Client: What surface does this nanobody cover on its target, an S-protein homolog from Salvia?

Target: MIFKILFLITLSHLLLQTSARNCFLTNEYTVHVVTFLPEDSPPLEFHCASGNDDLGNHKLTSYATEFTWSFCENIAHNTLFFCTLRWGTKKRSVDVFKSSQSDKCSTGTCVWAAEEDGIYFSNNPPAYNKEFDWET

Starting nanobody: QVQLQESGGGLVQAGGSLRLSCAASGSIRSIRLIGWYRQAPGKEREQVAGILLFVLPWYADSVKGRFTISRDNDTVYLQMNSLKPEDTAVYYCAAVDRRGRNTGDEYDYWGQGTQVTVSS

Co-folded model of the target and the binder:
């Protein structure tokens, strides 16, 4: 009885430690959508999706907050996630991850940040560069 | 202008802990990244840890699991645990300001540095 219980407890603990496993035959990526927009301005509103997943509509109102998700690249290496971002009357559609451009996220992490003057990208410090202007 | 002031360095035995602080003042609302760098005598300066402010930490492989970067208001901390003699260096904080960011992957402001010495 005691040995079976100890074994089950240790096995359960081991399984919990391995639950964050690597993707099967592909890389895992994490995308962050971040707002650095003024708190006294309209919220950042956005919708993100891929061919198979609809991540829904989101709203960020507090300065320096985020929406984030992780995924495995598909076996065919043609994964695409895109977001349409809105700030008041401004908008911008962004391919936030694209298998053909996965080198941009070589650390496994892509950060897309909304600023007053456009959309910025970072994969690894100290890089923090504007990729797009807002559409008028 | 942004000013960065490090503190918390000192002498510690191997296996010990130190907590470095980087206090930022001035026009800090436009700061987006704060990083920690270190330079040992005769070696190149190397990045140790960084944080996209309010969101995402990053660590060099040599310090993962031992060092933790965090922020409280205008101060960024580097908690250094399980220190080794090879961690001996002058530690600098540095910051990226989004204003004037047209190109470049360089930090815009640097602190003066704080010495960390880990004895065997």
């Amino acid at each position: 009885m005691i040995f079976k219980i100890l074994f089950l407890i240790t096995l359960s603990h081991l399984l919990l430690q391995t639950s964050a496993r690597n993707c099967f035959l592909t890389n895992e990526y994490t995308v962050h959508v971040v707002t650095f927009l003024p708190e006294d301005s309209p919220p950042l509103e956005f919708h993100c999706a891929s061919g198979n997943d609809d991540l829904g509509n989101h709203k960020l109102t507090s300065y320096a907050t985020e929406f984030t998700w992780s995924f495995c690249e598909n076996i065919a290496h043609n994964t695409l996630f895109f977001c349409t971002l809105r700030w008041g009357t401004k908008k911008r559609s962004v391919d936030v991850f694209k298998s053909s451009q996965s080198d941009k996220c070589s650390t496994g992490t892509c950060v897309w940040a909304a600023e007053e003057d456009g959309i910025y990208f970072s994969n690894n410090p100290p890089a923090y560069n504007k990729e797009f202007d807002w559409e008028t | 202008q942004v000013q960065l002031q490090e503190s918390g360095g000192g002498l510690v035995q191997a296996g010990g802990s130190l907590r470095l602080s980087c206090a930022a003042s001035g026009s800090i609302r436009s700061i987006r990244l704060i990083g920690w760098y270190r330079q040992a005598p005769g070696k190149e300066r190397e990045q140790v840890a960084g944080i996209l402010l309010f969101v995402l930490p990053w660590y060099a492989d040599s310090v993962k699991g031992r060092f933790t970067i965090s922020r409280d208001n205008d101060t960024v901390y580097l908690q250094m645990n399980s220190l080794k003699p090879e961690d001996t260096a002058v530690y600098y904080c540095a910051a990226v300001d989004r204003r004037g960011r047209n190109t470049g992957d360089e930090y815009d402001y640097w602190g003066q540095g704080t010495q960390v010495t880990v004895s065997s």

Consultant: It covers strands bearing the target's H32, V34, V111 and E115, and loops bearing F36, Y63, P125, P126 and Y128. All structures and effects here are computed predictions, so real binding may differ. Numbering runs sequentially along each chain, without an antibody scheme.

Client: What do the binder mutations R32V, R98H and R101Y do?

Consultant: R32 in CDR1 and R98 in CDR3 both form salt bridges with target E115. R32 also contacts target F36, Y63 and Y128, while R101 grazes target Y120 and Y128. Computed binding goes down sharply. No reliable pose emerges; losing both charge partners of E115 may contribute.

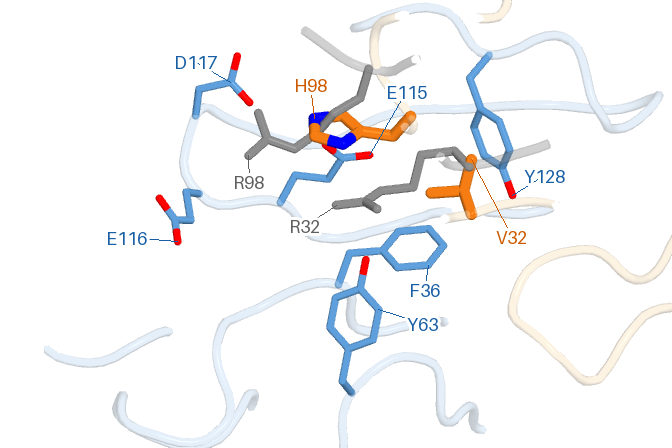
R32V and R98H, with old side chains gray, new ones orange, and target residues including F36, Y63 and E115 blue. The close-ups each come from a single predicted structure, whose polar contacts are dashed; the text goes by what most predictions agree on, which may be fewer bonds.

Client: And L52W, R98K and D108Y?

Consultant: L52 in CDR2 rests against target F36, V111 and Y128, R98 pairs with target E115, and D108 has no lasting contact. The predicted effect is positive, so this becomes the parent sequence, the base for further mutations. In a shifted pose, W52 hydrogen-bonds to target S122 and lies against P125, P126 and Y128, while K98 pairs with target E115 and D117. Either could explain the gain.

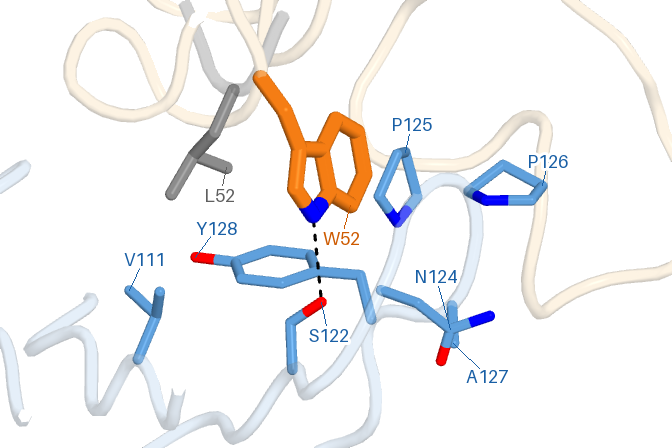
L52W beside target S122, P125, P126 and Y128.

Client: What about W58F, T103P and G104D?

Consultant: W58 in CDR2 now only brushes target P125, and the two CDR3 residues have no stable partner. This step scores far above the parent sequence and replaces it. F58 settles against P125, and binder R101 gains a hydrogen bond to the target's Y128 backbone. The smaller ring may fit better, or P103 and D104 may shape CDR3 from outside the interface.

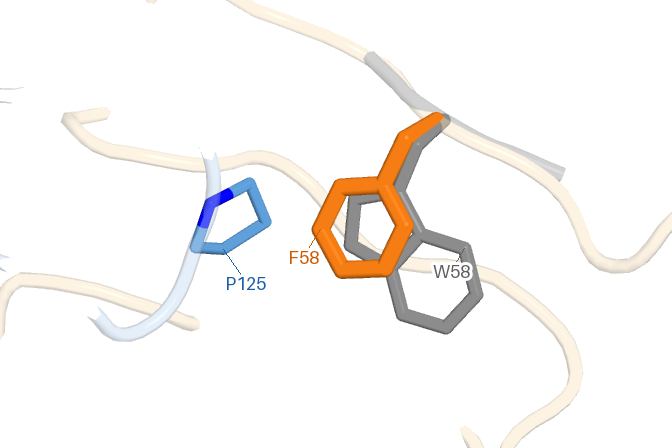
W58F beside target P125.

Client: How do L53I, N102G and E106I fare?

Consultant: L53 in CDR2 touches target F36, V111 and Y128; N102 and E106 in CDR3 hold no steady contact. Predicted binding is much weaker. I53 keeps the same partners and I106 grazes target P126, but binder R101 loses its hydrogen bond, perhaps because CDR3 rearranges.

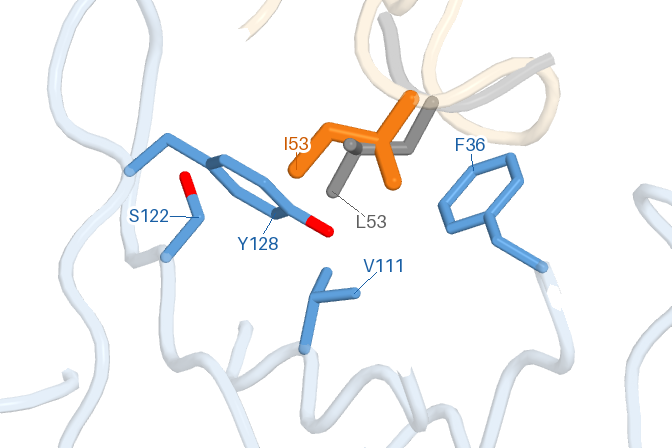
L53I among target F36, V111 and Y128.

Client: What happens with W52L, F58W and N102S?

Consultant: W52 bonds to target S122 and lines the loop from N124 to Y128, F58 meets target P125, and N102 is unengaged. The predicted effect is strongly negative. L52 and W58 both touch P125, but the S122 bond and most of position 52's packing disappear, a plausible cause.

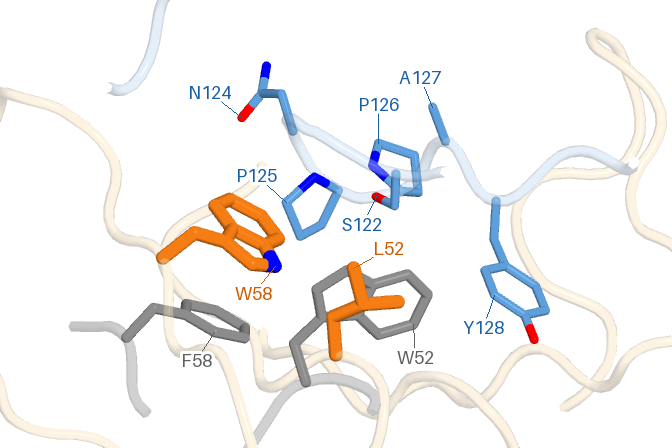
W52L and F58W near target S122, P125 and Y128.

Client: And W52F, L53G and R99S?

Consultant: W52 lines that same loop, L53 covers target F36, V111 and Y128, and R99 has no regular partner. Computed binding goes down steeply. The pose shifts, with F52 taking over L53's partners, G53 hardly reaching F36, and binder K98 losing its salt bridge. One ring probably cannot replace two large side chains.

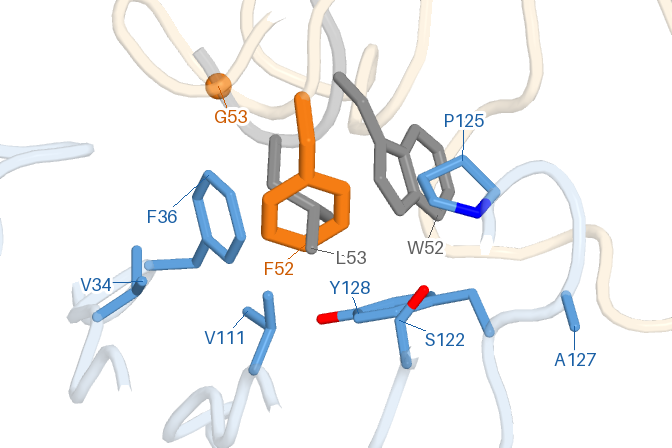
W52F and L53G with target F36, V111, S122 and Y128.

Client: What does W52L do alone?

Consultant: It removes the tryptophan that spans target S122 and the neighboring loop. The design scores far below the parent sequence. L52 reaches only target P125 and P126, and binder R101's hydrogen bond is lost. Tryptophan's broad ring and hydrogen-bond donor apparently suit this site in a way leucine cannot.

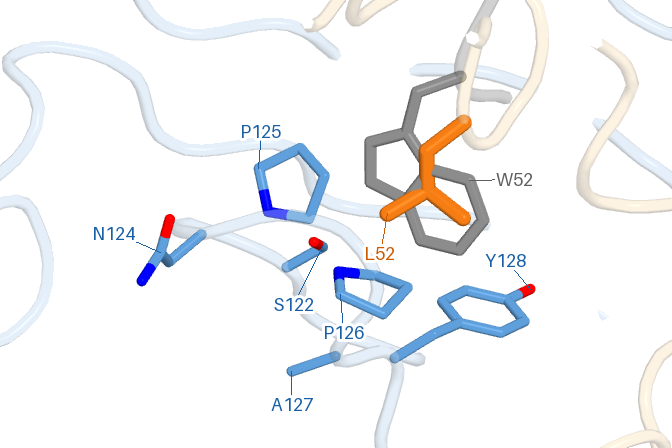
W52L against target S122, P125, P126 and Y128.

Client: How about F58W, K98Y and R101Y?

Consultant: F58 sits on target P125, K98 contacts target E115 and Y128, and R101 bonds to the Y128 backbone. Predicted binding is far weaker. W58 retains P125, but Y98 disengages and Y101 merely skims target P126. Losing the salt bridge and backbone bond probably matters.

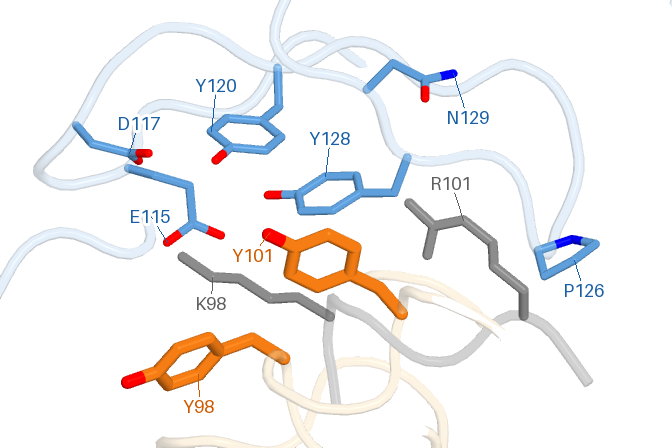
K98Y and R101Y near target E115, P126 and Y128.

Client: What follows from S30A, F54H and R101E?

Consultant: S30 in CDR1 grazes target Y63, F54 in CDR2 contacts target F36 and A64, and R101 holds target Y128. The predicted effect is negative. A30 has no stable contact, H54 keeps both partners, and E101 loses the backbone bond. That loss, or a more polar ring on a nonpolar patch, could be responsible.

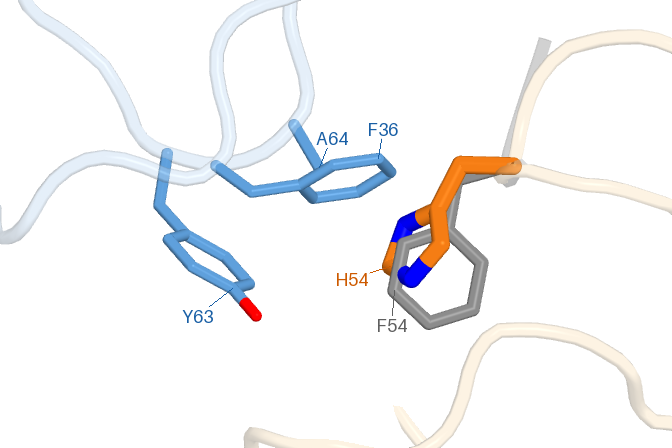
F54H beside target F36, Y63 and A64.

Client: And L56I?

Consultant: L56 in CDR2 lies across target H32, T109 and V111. Computed binding is essentially unchanged, and the parent sequence stays. I56 keeps H32 and V111, suggesting that the T109 contact is dispensable.

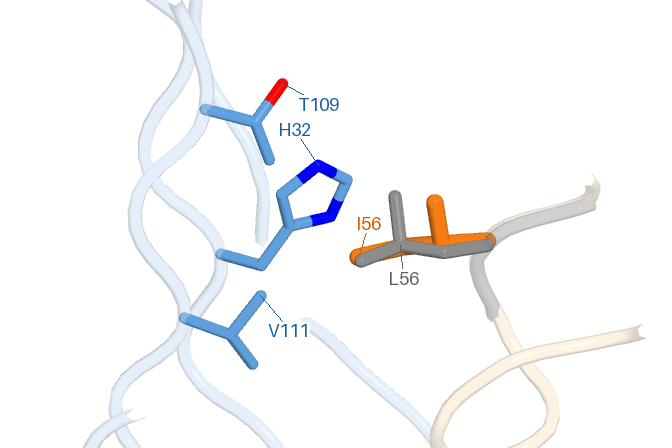
L56I with target H32, T109 and V111.

Client: What does R101S do?

Consultant: It replaces the arginine bonded to the target's Y128 backbone. Computed binding goes down. Serine only brushes target P126, presumably being too short to make that bond.

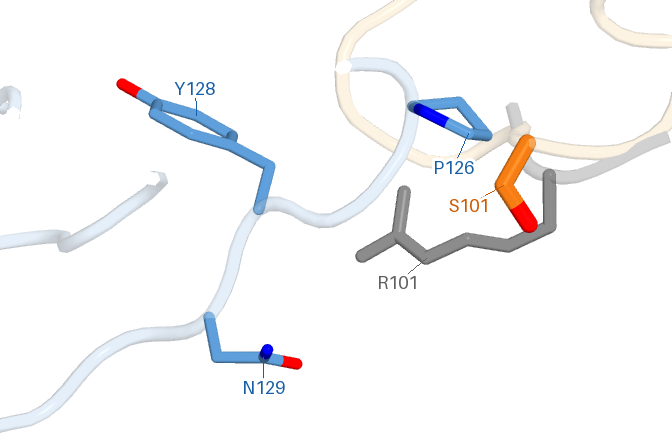
R101S near target P126, Y128 and N129.

Client: And E106I by itself?

Consultant: E106 has no persistent target contact. This step scores below the parent sequence. I106 has none either, although the pose shifts. The contacts don't explain the result.

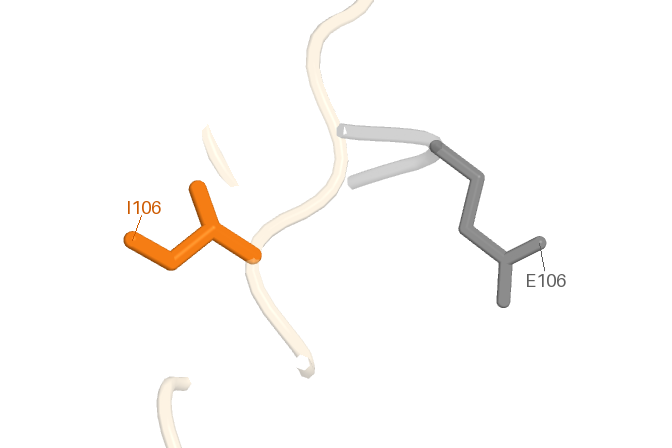
E106I, with the old binder laid onto the new pose and no target residue close enough to draw.

Client: What about F58L, G100I and R101P?

Consultant: F58 rests on target P125, G100 skims target P126, and R101 bonds to target Y128. Predicted binding is weaker. In a shifted pose, L58 touches target L14, L15, L16 and P125, while I100 and P101 hold nothing. Proline cannot donate arginine's hydrogen bond, which may be part of the cost.

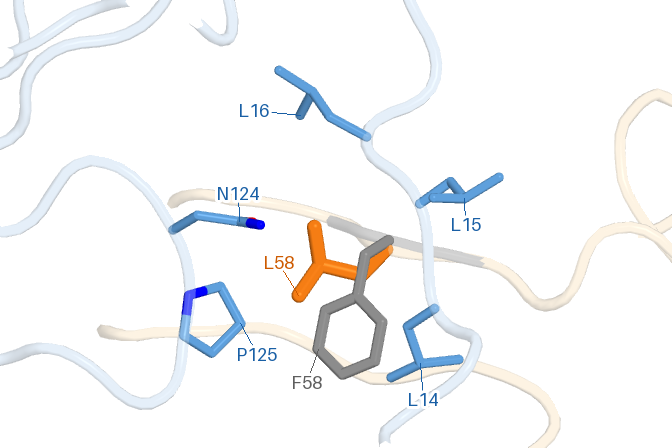
F58L, with the old binder laid onto the new pose, near target L14, L15, L16 and P125.

Client: How do I28T, W52L and K98R turn out?

Consultant: I28 in CDR1 is unengaged, W52 holds target S122 and the adjacent loop, and K98 contacts target E115 and Y128. There is a large negative predicted effect. R98 keeps those partners and adds a hydrogen bond to target Y120, but L52 scarcely reaches target S122 and P125. Given W52L's result alone, it is the likely cause.

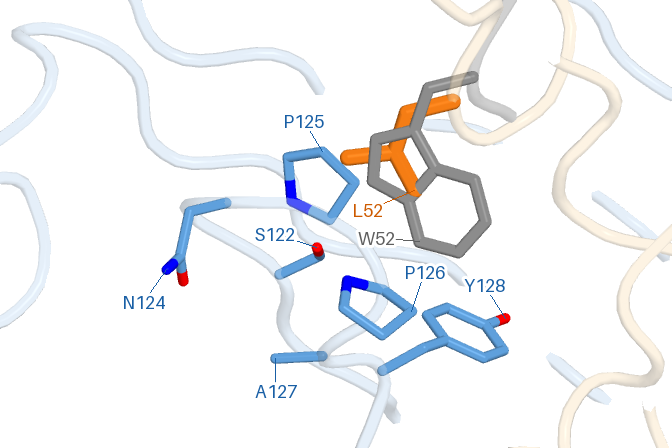
W52L beside target S122, P125 and Y128.

Client: And F58L alone?

Consultant: The phenylalanine lies against target P125. With leucine, computed binding goes down. L58 still touches P125, so the difference may be how well a flat aromatic ring fits against proline.

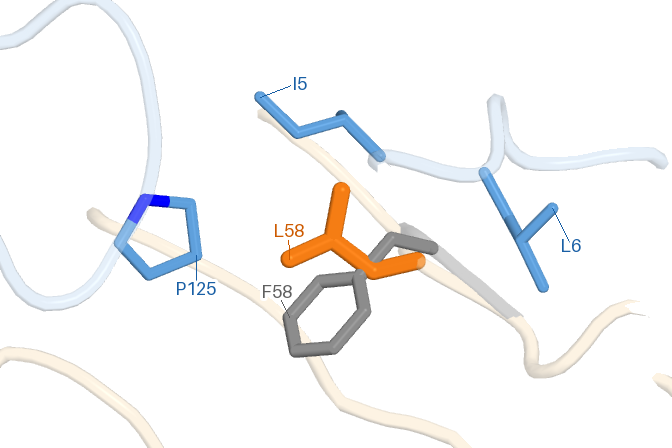
F58L, with the old binder laid onto the new pose, near target I5, L6 and P125.

Client: What does V55G do?

Consultant: V55 in CDR2 contacts target V34 and E66. Predicted binding is stronger, making this the parent sequence. G55 has no lasting contact, but the pose shifts and binder F54 spreads onto target V34, E66 and V111, while W52 loses its bond to target S122. Glycine may provide the room or flexibility for F54 to settle in.

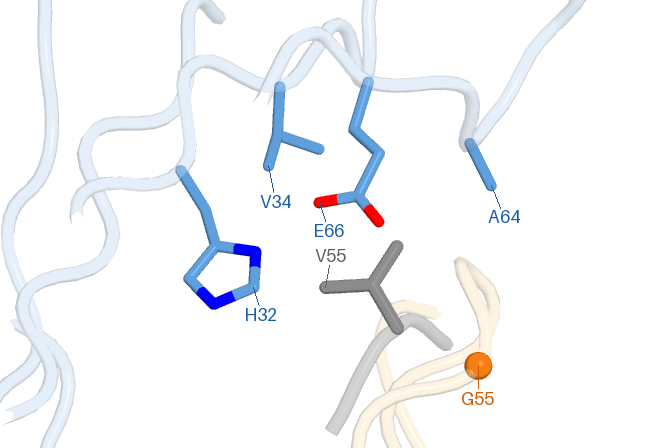
V55G with target H32, V34, A64 and E66.

Client: Which design is best overall?

Consultant: That one, which scores far above the start and carries L52W, V55G, W58F, R98K, T103P, G104D and D108Y.

Final sequence: QVQLQESGGGLVQAGGSLRLSCAASGSIRSIRLIGWYRQAPGKEREQVAGIWLFGLPFYADSVKGRFTISRDNDTVYLQMNSLKPEDTAVYYCAAVDKRGRNPDDEYYYWGQGTQVTVSS

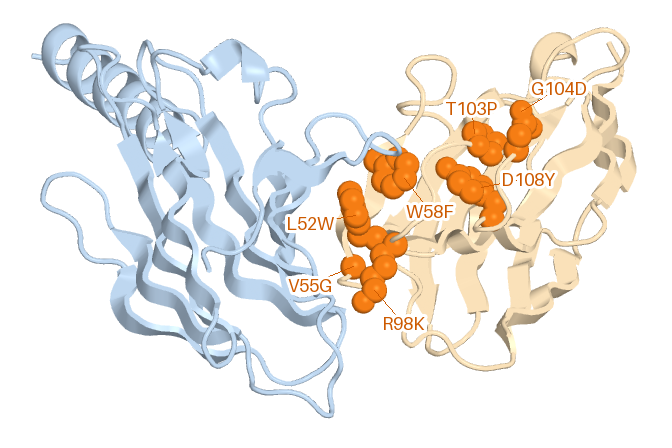
The whole final complex, target pale blue and binder pale orange, with side chains that differ from the start as orange spheres.

Client: So what does this target want from a binder?

Consultant: The predictions favor an aromatic CDR2. W52 covers target F36, V111, S122, P125 and Y128, and since its hydrogen bond is absent from the best design, its breadth may matter more. F54 covers the strands around target V34, with glycine beside it at 55. At 58, phenylalanine is preferred to leucine against target P125, while 56 tolerates leucine or isoleucine.

Around that core, they favor long, positively charged side chains: R29 pairing with target E39, K98 by target E115 and E116, and R101 reaching the target's Y128 backbone, though only R101 is tested alone. They disfavor shrinking W52, replacing R101, and putting isoleucine at 106, even though that position makes no steady contact.